Client: Which surface of the target, the bacterial UPF0102 protein HRUBRA_02194, does this antibody Fv cover?

Target: MPNGDDYEAATARWLAARGSRILTRNYRCRAGELDIVALAGGQLRFVEVRARSNPRFASAAASVDARKQDRLRRTAAHFLACRWRGAMPPCRFDVVVWEPDAQSGKLRPRLIENAF

Starting design: VH: EVQLQESGPSLVKPSQTLSLTCSVTGDSISDDIWSWIRKFPGNKLEYMGYINDEGSTYYHPSLKSRISITRDTSKNQHYLQLSSVTTEDTATYYCANFFDNYWGEGTLVTVSA VL: DIVLTQSPATLSVTPGDSVSLSCRASQSLSQFFHWYQQKSHESPRLLIKYESTLVSGIPSRFSGSGSGTDFTLSINSVETEDFGMYFCQQIYGRLVTFGGGTKLEIK

Structure prediction before any mutation:
């Protein structure tokens, strides 16, 4: 049922319910795309959303490879240089993985803070 | 292969405006962020400012009253103007891409009467 | 404004020595911190990006470490082509600055 866009929207709602302010979604530049840019407690969070129902990829889905990390960092730098105004807050890169709960089988989000 | 080349006068008199052009080949300037940096005698680097993909600029506070960075996407060029120059503005001037490791070769500009 | 203070200003070494170059920030930085090399008559070359990521094509004898306010560039077994200037840089939106540089020279 859910696709990638559904999980991004669900993640945005989940982060907002936990006190984040969602600044933008699907920010694009030539270097890549940021799924969610959020602000919480004076900190910018660049959030990558991953959703895998296949157990084979569950732990690998939490990892962001070096090429993807580079694209995400460059895209975040572009966002900061082009869209952010005012004092520069600290930032971090987080991953939210939607994966089956071992007991229920229902997809649930798991936040990996400072993933890279 | 992306290449950047600075051009402009190598000698400028005090109080004049220094004008430099950065010509970019191998990529379009319209979707990226482009910077000017200078290196003083004594090997000190100063980041002068940038122009972003929307045409908005950032300038180093010490230069803000004298600096202008502009672009012409149809010519694939961006420009530096520095007004009211003094001998302290003598430096090698570089253009560069903001994020990628692309720098021009640099051009020495001497400010002298 | 952020100030980046590099030390030492000059480091004299013999090829084969291993060295560390320091960069200290006046306030805690995000990970948008980089190291450049500049040899005589050349443009600066990016060595290390995002504190510790080695740039493709740069020899593995270079490494970066540190976070927050204290950063180190390490060179294991300096080679003759490594002599020149080294600069640290923060570039985080409008927080853009270079350190004053360290000159690596032959002893």
């Amino acid at each position: 049922m859910p696709n990638g866009d559904d999980y991004e929207a669900a993640t945005a709602r989940w982060l907002a319910a936990r006190g984040s302010r969602i600044l933008t979604r699907n920010y694009r530049c030539r270097a890549g795309e940021l799924d969610i840019v959020a602000l919480a407690g004076g900190q910018l969070r660049f959030v990558e959303v991953r959703a895998r129902s296949n157990p084979r990829f569950a732990s690998a889905a939490a990892s962001v490879d070096a090429r993807k990390q580079d694209r995400l960092r460059r895209t975040a730098a572009h966002f900061l240089a082009c869209r952010w105004r005012g004092a520069m807050p600290p930032c971090r890169f987080d991953v939210v993985v939607w994966e089956p709960d071992a007991q229920s089988g229902k997809l649930r989000p798991r936040l990996i803070e400072n993933a890279f | 292969e992306v290449q950047l080349q600075e051009s402009g006068p190598s000698l400028v008199k005090p109080s004049q405006t220094l004008s430099l052009t950065c010509s970019v080949t191998g990529d379009s300037i319209s979707d990226d962020i482009w910077s000017w940096i200078r290196k003083f005698p004594g090997n000190k680097l100063e980041y002068m400012g940038y122009i972003n993909d929307e045409g908005s600029t950032y300038y180093h506070p010490s230069l803000k009253s004298r600096i202008s960075i502009t672009r012409d996407t149809s010519k694939n060029q961006h420009y530096l103007q520095l007004s009211s120059v003094t001998t302290e503005d003598t430096a090698t001037y570089y253009c560069a891409n903001f994020f990628d490791n692309y720098w021009g070769e640099g051009t020495l500009v001497t400010v002298s009467a | 404004d952020i100030v980046l203070t590099q030390s030492p200003a000059t480091l004299s070494v013999t090829p084969g020595d291993s060295v560390s170059l320091s960069c200290r920030a006046s306030q805690s930085l995000s990970q948008f911190f980089h190291w450049y090399q500049q040899k005589s008559h050349e443009s600066p070359r990016l060595l290390i990006k995002y504190e510790s990521t080695l740039v493709s094509g740069i020899p593995s004898r270079f490494s970066g470490s540190g976070s927050g306010t204290d950063f180190t560039l390490s060179i294991n077994s300096v080679e003759t082509e490594d002599f020149g200037m080294y600069f640290c840089q923060q570039i985080y939106g409008r927080l853009v600055t270079f350190g004053g540089g360290t000159k690596l020279e032959i002893k």

Consultant: It covers a helix with charged ends and a largely hydrophobic middle, plus neighboring strands and loops. All structures and binding effects here are computed predictions, not measurements. Numbering is sequential along each chain; residues marked heavy or light are the antibody's, and the rest are the target's. Each trial is compared with the template, the best design so far.

Client: Trial 1 combines heavy D100W and light Y50V. What happens?

Consultant: Heavy Asp100 forms a salt bridge with Arg74, and light Tyr50 rests against Arg73. The predicted effect is strongly negative. No reliable pose emerges, so neither mutation can be singled out.

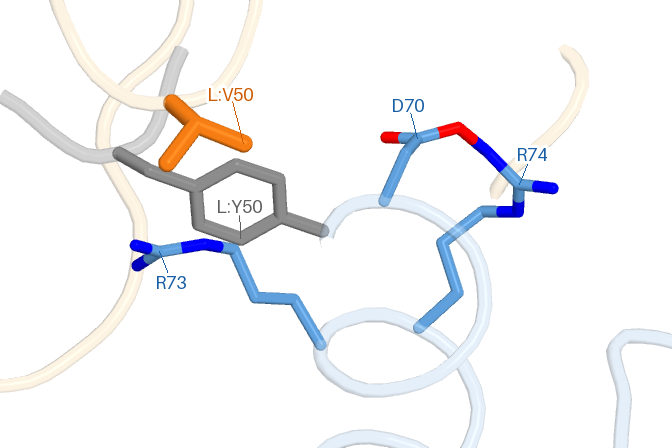
Light Y50V near target Asp70, Arg73 and Arg74, with the old side chain gray, the new orange and target residues blue. Throughout, dashed lines are the polar contacts of just the one model drawn; the text counts only contacts that most of the models share.

Client: Trial 2 pairs light Y50V with light L95P.

Consultant: The tyrosine touches Arg73, the leucine Met88. This pair is expected to reduce affinity greatly, again leaving the pose uncertain. The shared valine is a suspect, but proline could also distort its loop.

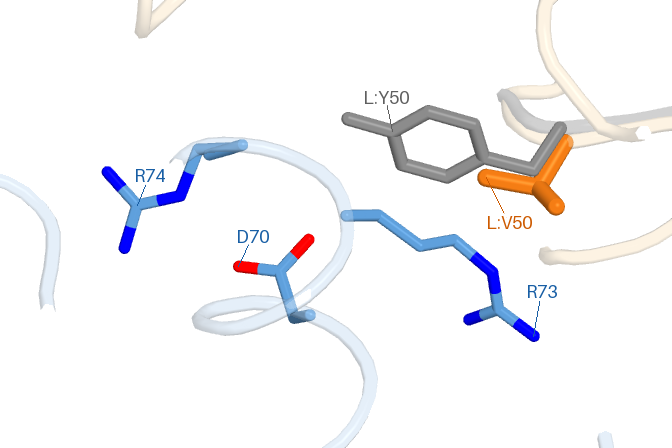
Light Y50V beside target Asp70, Arg73 and Arg74.

Client: What about light K49Y in trial 3?

Consultant: This framework lysine forms a salt bridge with Asp70. The predicted effect is large and negative. Tyrosine only grazes Asp70 and Arg74, suggesting that a neutral ring cannot replace the charge pair.

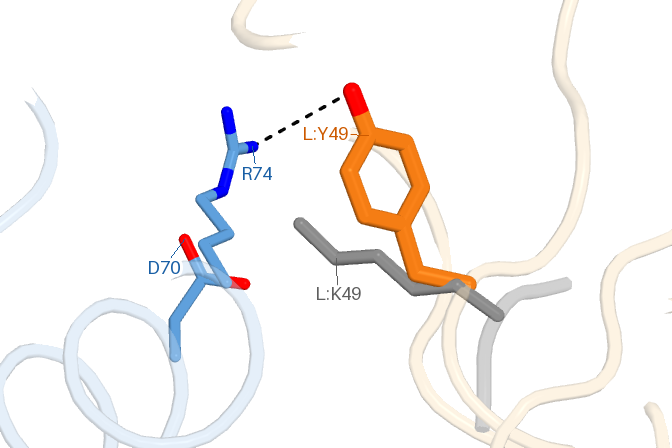
Light K49Y with target Asp70 and Arg74.

Client: And trial 4, heavy D100L with light Q31K?

Consultant: Heavy Asp100 pairs with Arg74; light Gln31 touches Phe93 and hydrogen-bonds to Arg73 and the Phe116 backbone. Together the mutations are expected to reduce affinity sharply. There is no dependable pose, though removing an acid and adding a base near arginines seems unfavorable.

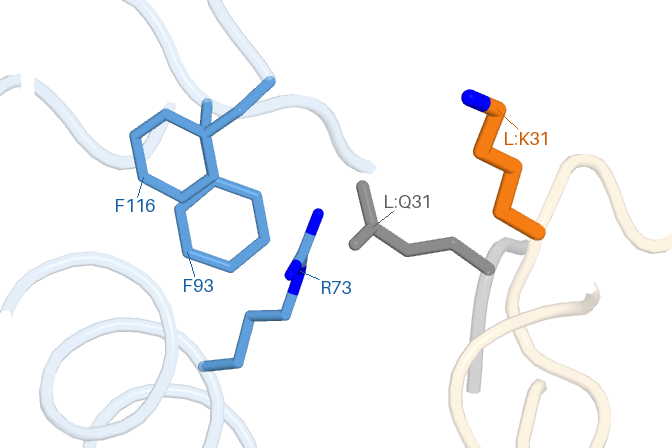
Light Q31K laid onto the earlier design's pose, with target Arg73, Phe93 and Phe116.

Client: Trial 5 is light G93T.

Consultant: The glycine just brushes Leu80, Ala81 and Met88. This mutation is expected to enhance affinity, and it joins the template. Threonine hardly reaches Met88, so its own contacts don't explain the gain. It may restrict the loop and reseat its neighbors: light Ser30 gains a hydrogen bond to the Cys91 backbone and light Phe32 reaches Ala76, although light Tyr92 loses some packing.

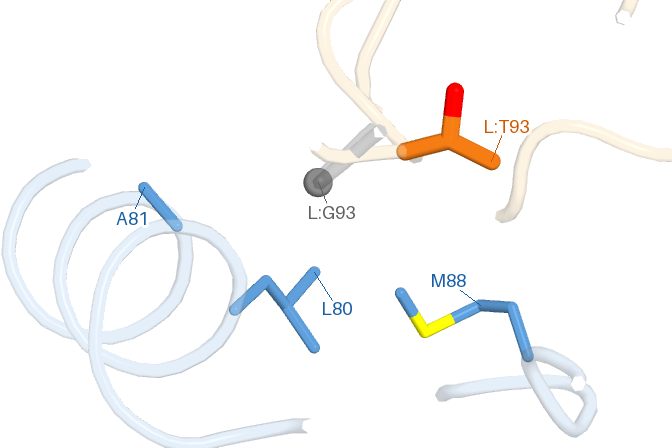
Light G93T with target Leu80, Ala81 and Met88.

Client: How does light F32Y fare in trial 6?

Consultant: The phenylalanine nestles among Ala76, Ala77, Leu80, Cys91 and Phe93. The predicted effect is strongly negative. Tyrosine hydrogen-bonds to the Arg73 backbone but keeps only Ala77 and Leu80 as packing partners. Its hydroxyl probably doesn't suit this hydrophobic pocket.

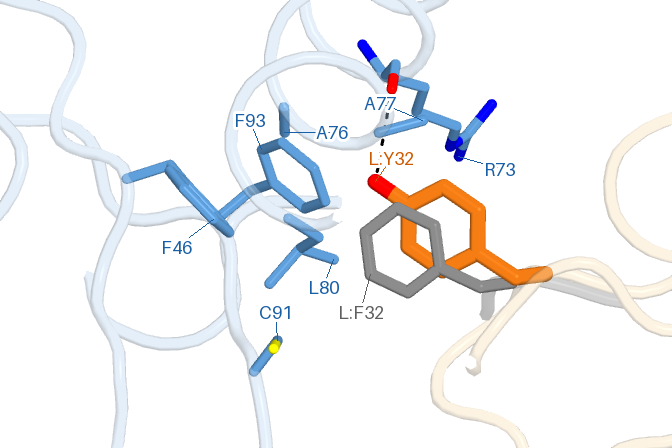
Light F32Y among target Arg73, Ala77, Leu80 and Phe93.

Client: Trial 7 tries heavy I33F.

Consultant: The isoleucine lies against His78. The swap is expected to reduce affinity substantially. Phenylalanine touches His78, Ala81 and Cys82, but heavy Phe98 loses Ala81, so the larger side chain may crowd its neighbor.

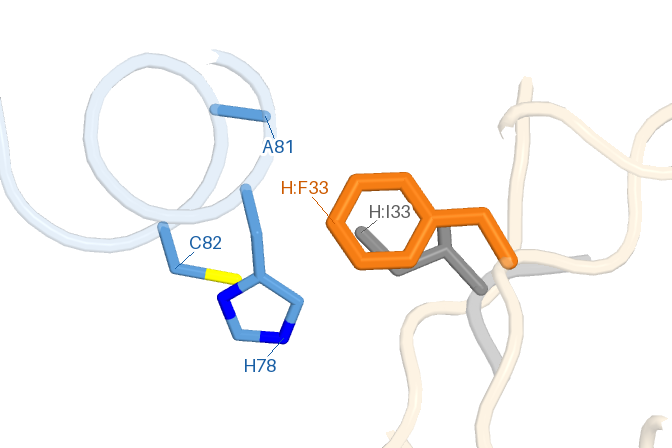
Heavy I33F with target His78, Ala81 and Cys82.

Client: What does heavy F99N do in trial 8?

Consultant: The ring covers Cys29, Arg30, Ala31 and His78. The predicted effect is roughly neutral, and the template stays. Asparagine instead touches Arg74 and hydrogen-bonds to its backbone, perhaps offsetting the lost packing.

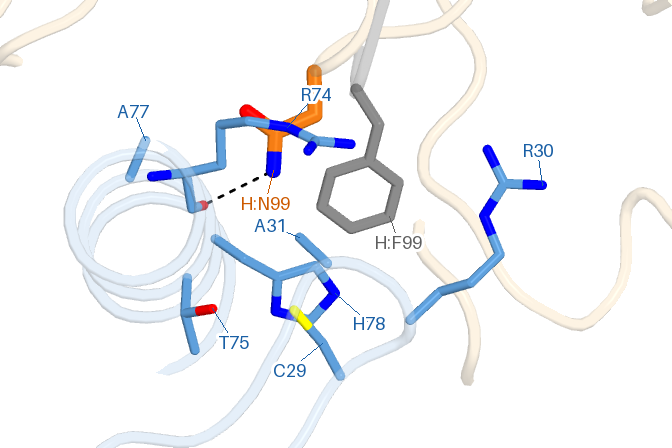
Heavy F99N near target Cys29, Arg30, Arg74 and His78.

Client: And light Q31W in trial 9?

Consultant: The glutamine bonds to Arg73 and the Phe116 backbone while touching Phe93. Replacing it is expected to reduce affinity greatly. Tryptophan lies across Arg73, Cys91, Arg92 and Phe93, but both hydrogen bonds vanish and light Phe32 loses Phe93. Bulk apparently cannot substitute for well-placed polar groups.

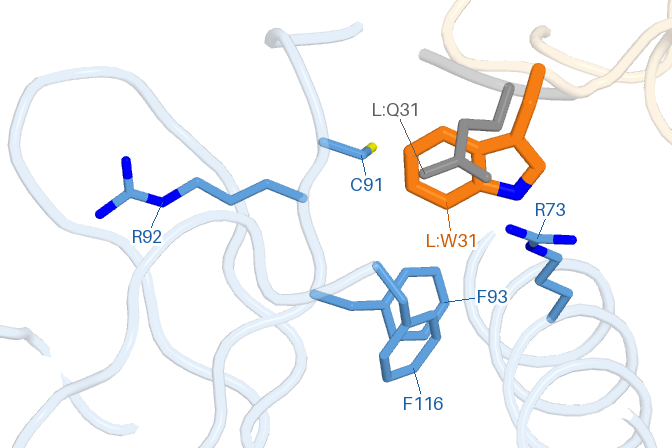
Light Q31W with target Arg73, Phe93 and Phe116.

Client: Trial 10 is light Y92N.

Consultant: The tyrosine leans on Met88 and hydrogen-bonds to the Met88 and Pro89 backbones. The predicted effect is heavily negative. Asparagine scarcely reaches Met88, and some heavy-chain contacts with Arg30 and His78 disappear. A short polar side chain probably covers methionine poorly.

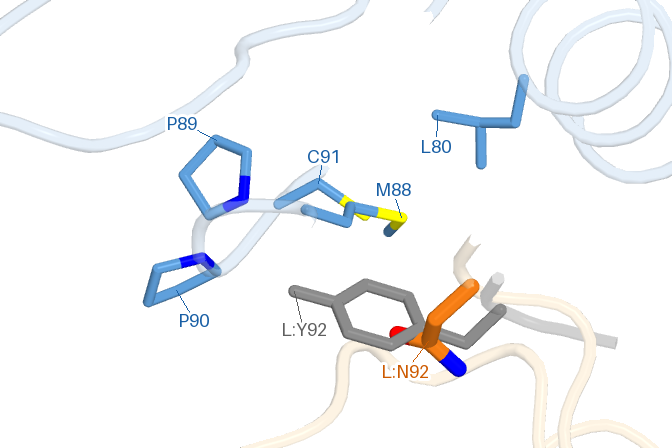
Light Y92N beside target Met88 and Pro89.

Client: What about trial 11, heavy Y50E?

Consultant: This tyrosine hydrogen-bonds to the Ala81 backbone. The mutation is expected to reduce affinity. Glutamate only skims Ala81, plausibly because it is shorter and cannot donate a hydrogen bond to a carbonyl. Heavy Asp32 also loses Arg30, and heavy Asp53 loses His78.

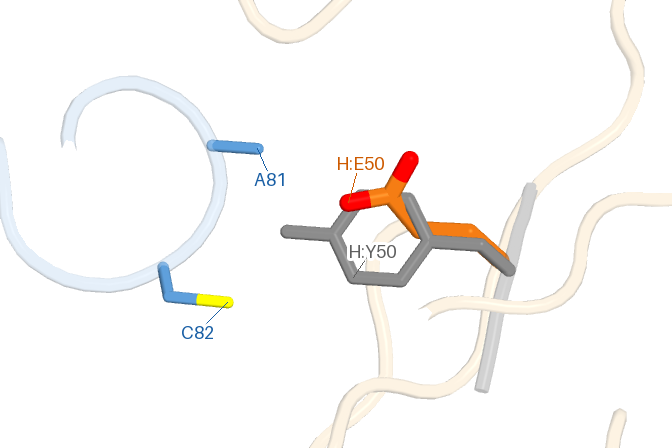
Heavy Y50E with target Ala81 and Cys82.

Client: Trial 12 combines heavy D100E and light R94F.

Consultant: In this template, heavy Asp100 pairs with Arg30. Light Arg94 touches Ala81 and bonds to its backbone, close to the similarly charged Arg85. The predicted effect is strongly negative. Glutamate switches to Arg74, phenylalanine settles against Arg85, and heavy Asp32 loses Arg30. The lost bonds may outweigh any relief from repulsion, but the mutations' shares are unknown.

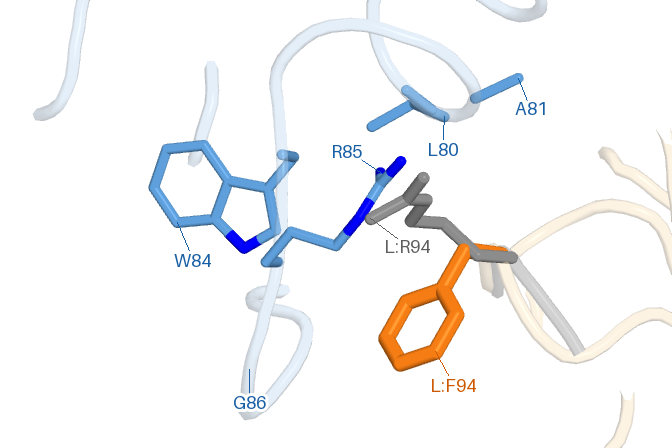
Light R94F near target Ala81 and Arg85.

Client: And heavy F98W with light S30M in trial 13?

Consultant: Heavy Phe98 sits on Ala77, His78 and Ala81; light Ser30 touches Cys91 and bonds to its backbone. The combination is expected to reduce affinity sharply. Tryptophan keeps only Ala81, while methionine touches Pro90 and Cys91 without the hydrogen bond. Either could be too bulky.

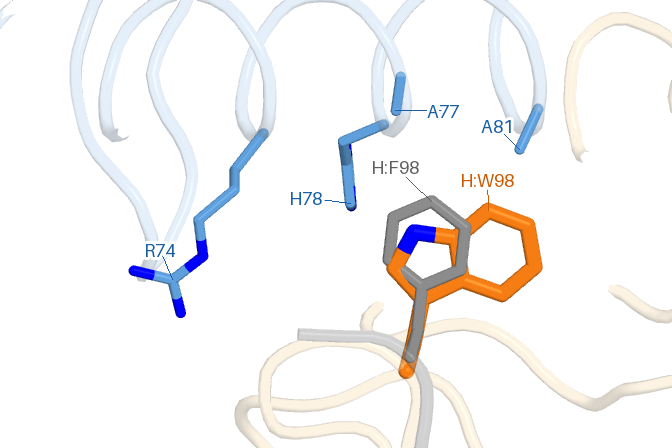
Heavy F98W with target Ala77, His78 and Ala81.

Client: Trial 14 pairs heavy F99L with light Y92I.

Consultant: Heavy Phe99 covers Cys29, Arg30, Ala31 and His78; light Tyr92 touches Met88 and bonds to the Met88 and Pro89 backbones. The predicted effect is positive, and both mutations enter the template. Leucine keeps the ring's partners and adds Arg74, isoleucine holds Met88 without the hydrogen bonds, and the heavy Asp31 backbone bonds to Arg30. Compact hydrophobic side chains may fit better, though neither earns the credit alone.

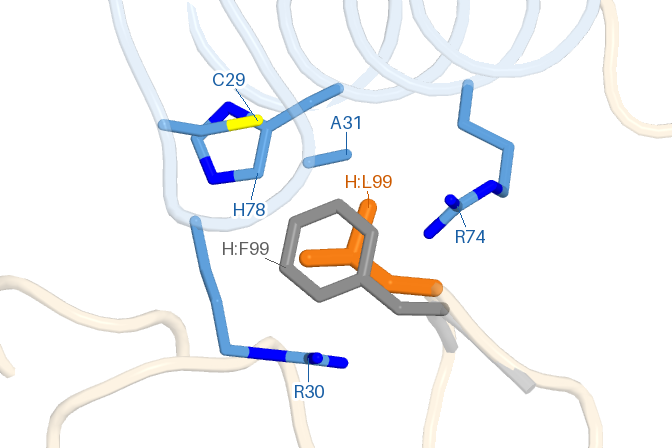
Heavy F99L among target Cys29, Arg30, Ala31, Arg74 and His78.

Client: Trial 15 applies light F32Y to this template.

Consultant: The phenylalanine now touches Phe46 as well as Ala76, Ala77, Leu80, Cys91 and Phe93. The mutation is expected to reduce affinity greatly. Tyrosine bonds to the Arg73 and Ala77 backbones but abandons most of the pocket, again suggesting that a hydroxyl is unwelcome there.

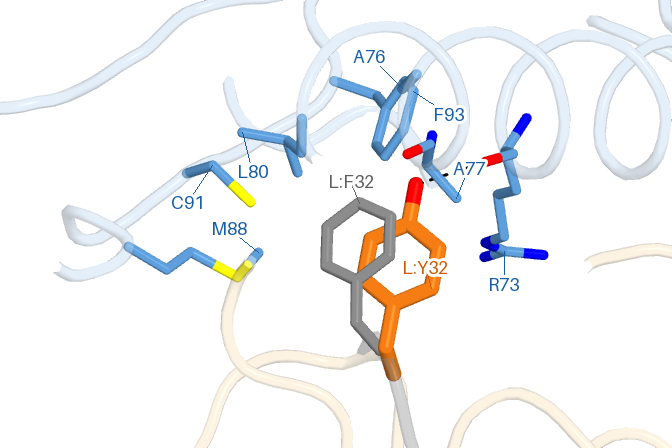
Light F32Y with target Arg73, Ala77, Leu80 and Phe93.

Client: How about heavy D32Y in trial 16?

Consultant: The aspartate forms a salt bridge with Arg30. Predicted affinity is about unchanged, so the template stands. Tyrosine rests on Arg30 and hydrogen-bonds to it, while heavy Asp31 picks up a salt bridge there, which probably compensates.

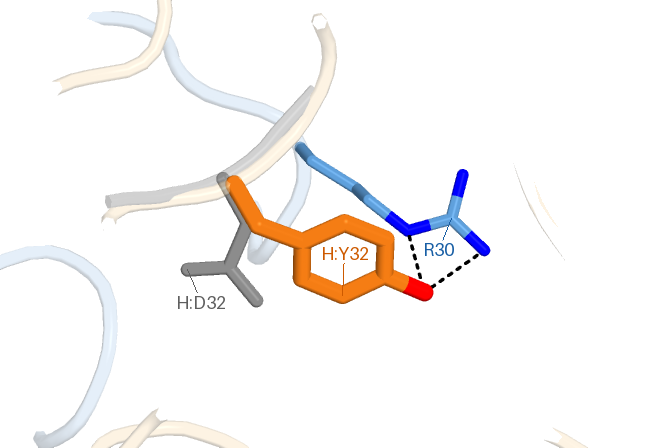
Heavy D32Y beside target Arg30.

Client: Trial 17 combines light S30G and light Y50L.

Consultant: The serine touches Cys91 and bonds to its backbone; the tyrosine lies along Arg73 and Arg74. The predicted effect is large and negative. Glycine makes no lasting contact, and leucine retains only Arg73. Losing the hydroxyl, the ring against the arginines, or both could be responsible.

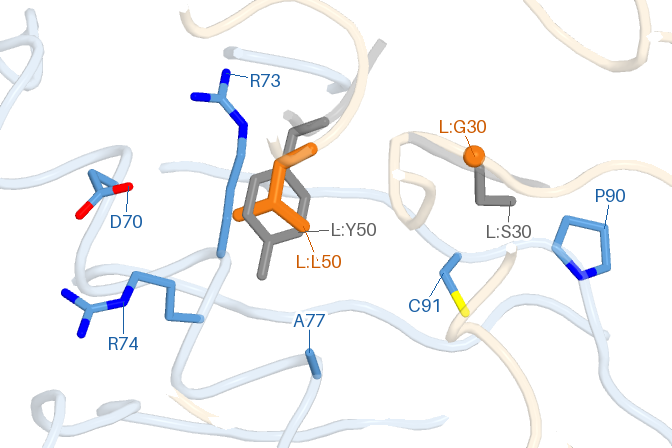
Light Y50L and S30G with target Arg73, Arg74 and Cys91.

Client: Which design comes out best?

Consultant: The one from trial 14, carrying light G93T, heavy F99L and light Y92I. Together they are expected to enhance affinity greatly over the start, and the interface is modelled with confidence.

Final design: VH: EVQLQESGPSLVKPSQTLSLTCSVTGDSISDDIWSWIRKFPGNKLEYMGYINDEGSTYYHPSLKSRISITRDTSKNQHYLQLSSVTTEDTATYYCANFLDNYWGEGTLVTVSA VL: DIVLTQSPATLSVTPGDSVSLSCRASQSLSQFFHWYQQKSHESPRLLIKYESTLVSGIPSRFSGSGSGTDFTLSINSVETEDFGMYFCQQIITRLVTFGGGTKLEIK

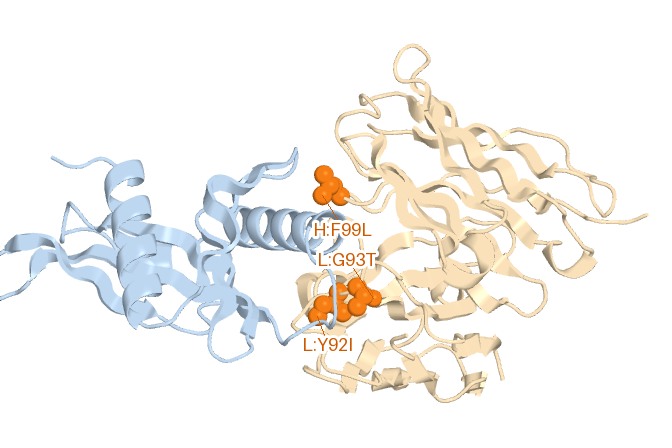
The final complex, target pale blue and binder pale orange, with side chains that differ from the start as orange spheres.

Client: So what does this target want from a binder?

Consultant: The predictions favor a closely fitted hydrophobic center with specific polar contacts around it. Light Phe32 fills the pocket between helix and strands, light Gln31 bonds to Arg73 and Phe116, light Lys49 pairs with Asp70, and heavy Tyr50 reaches the Ala81 backbone. They also favor isoleucine over phenylalanine at heavy 33, threonine over glycine at light 93, and hydrophobic cover for Met88 at light 92.

Heavy Asp100 by the arginines, heavy Phe98, light Ser30 and light Tyr50 look worth keeping, though that evidence comes only from paired mutations. Heavy 32 and 99 are more tolerant, with leucine at 99 in the best design. Avoid a hydroxyl in the pocket, extra bulk against the helix, and giving up a salt bridge that nothing replaces: added contacts alone do not ensure higher predicted affinity.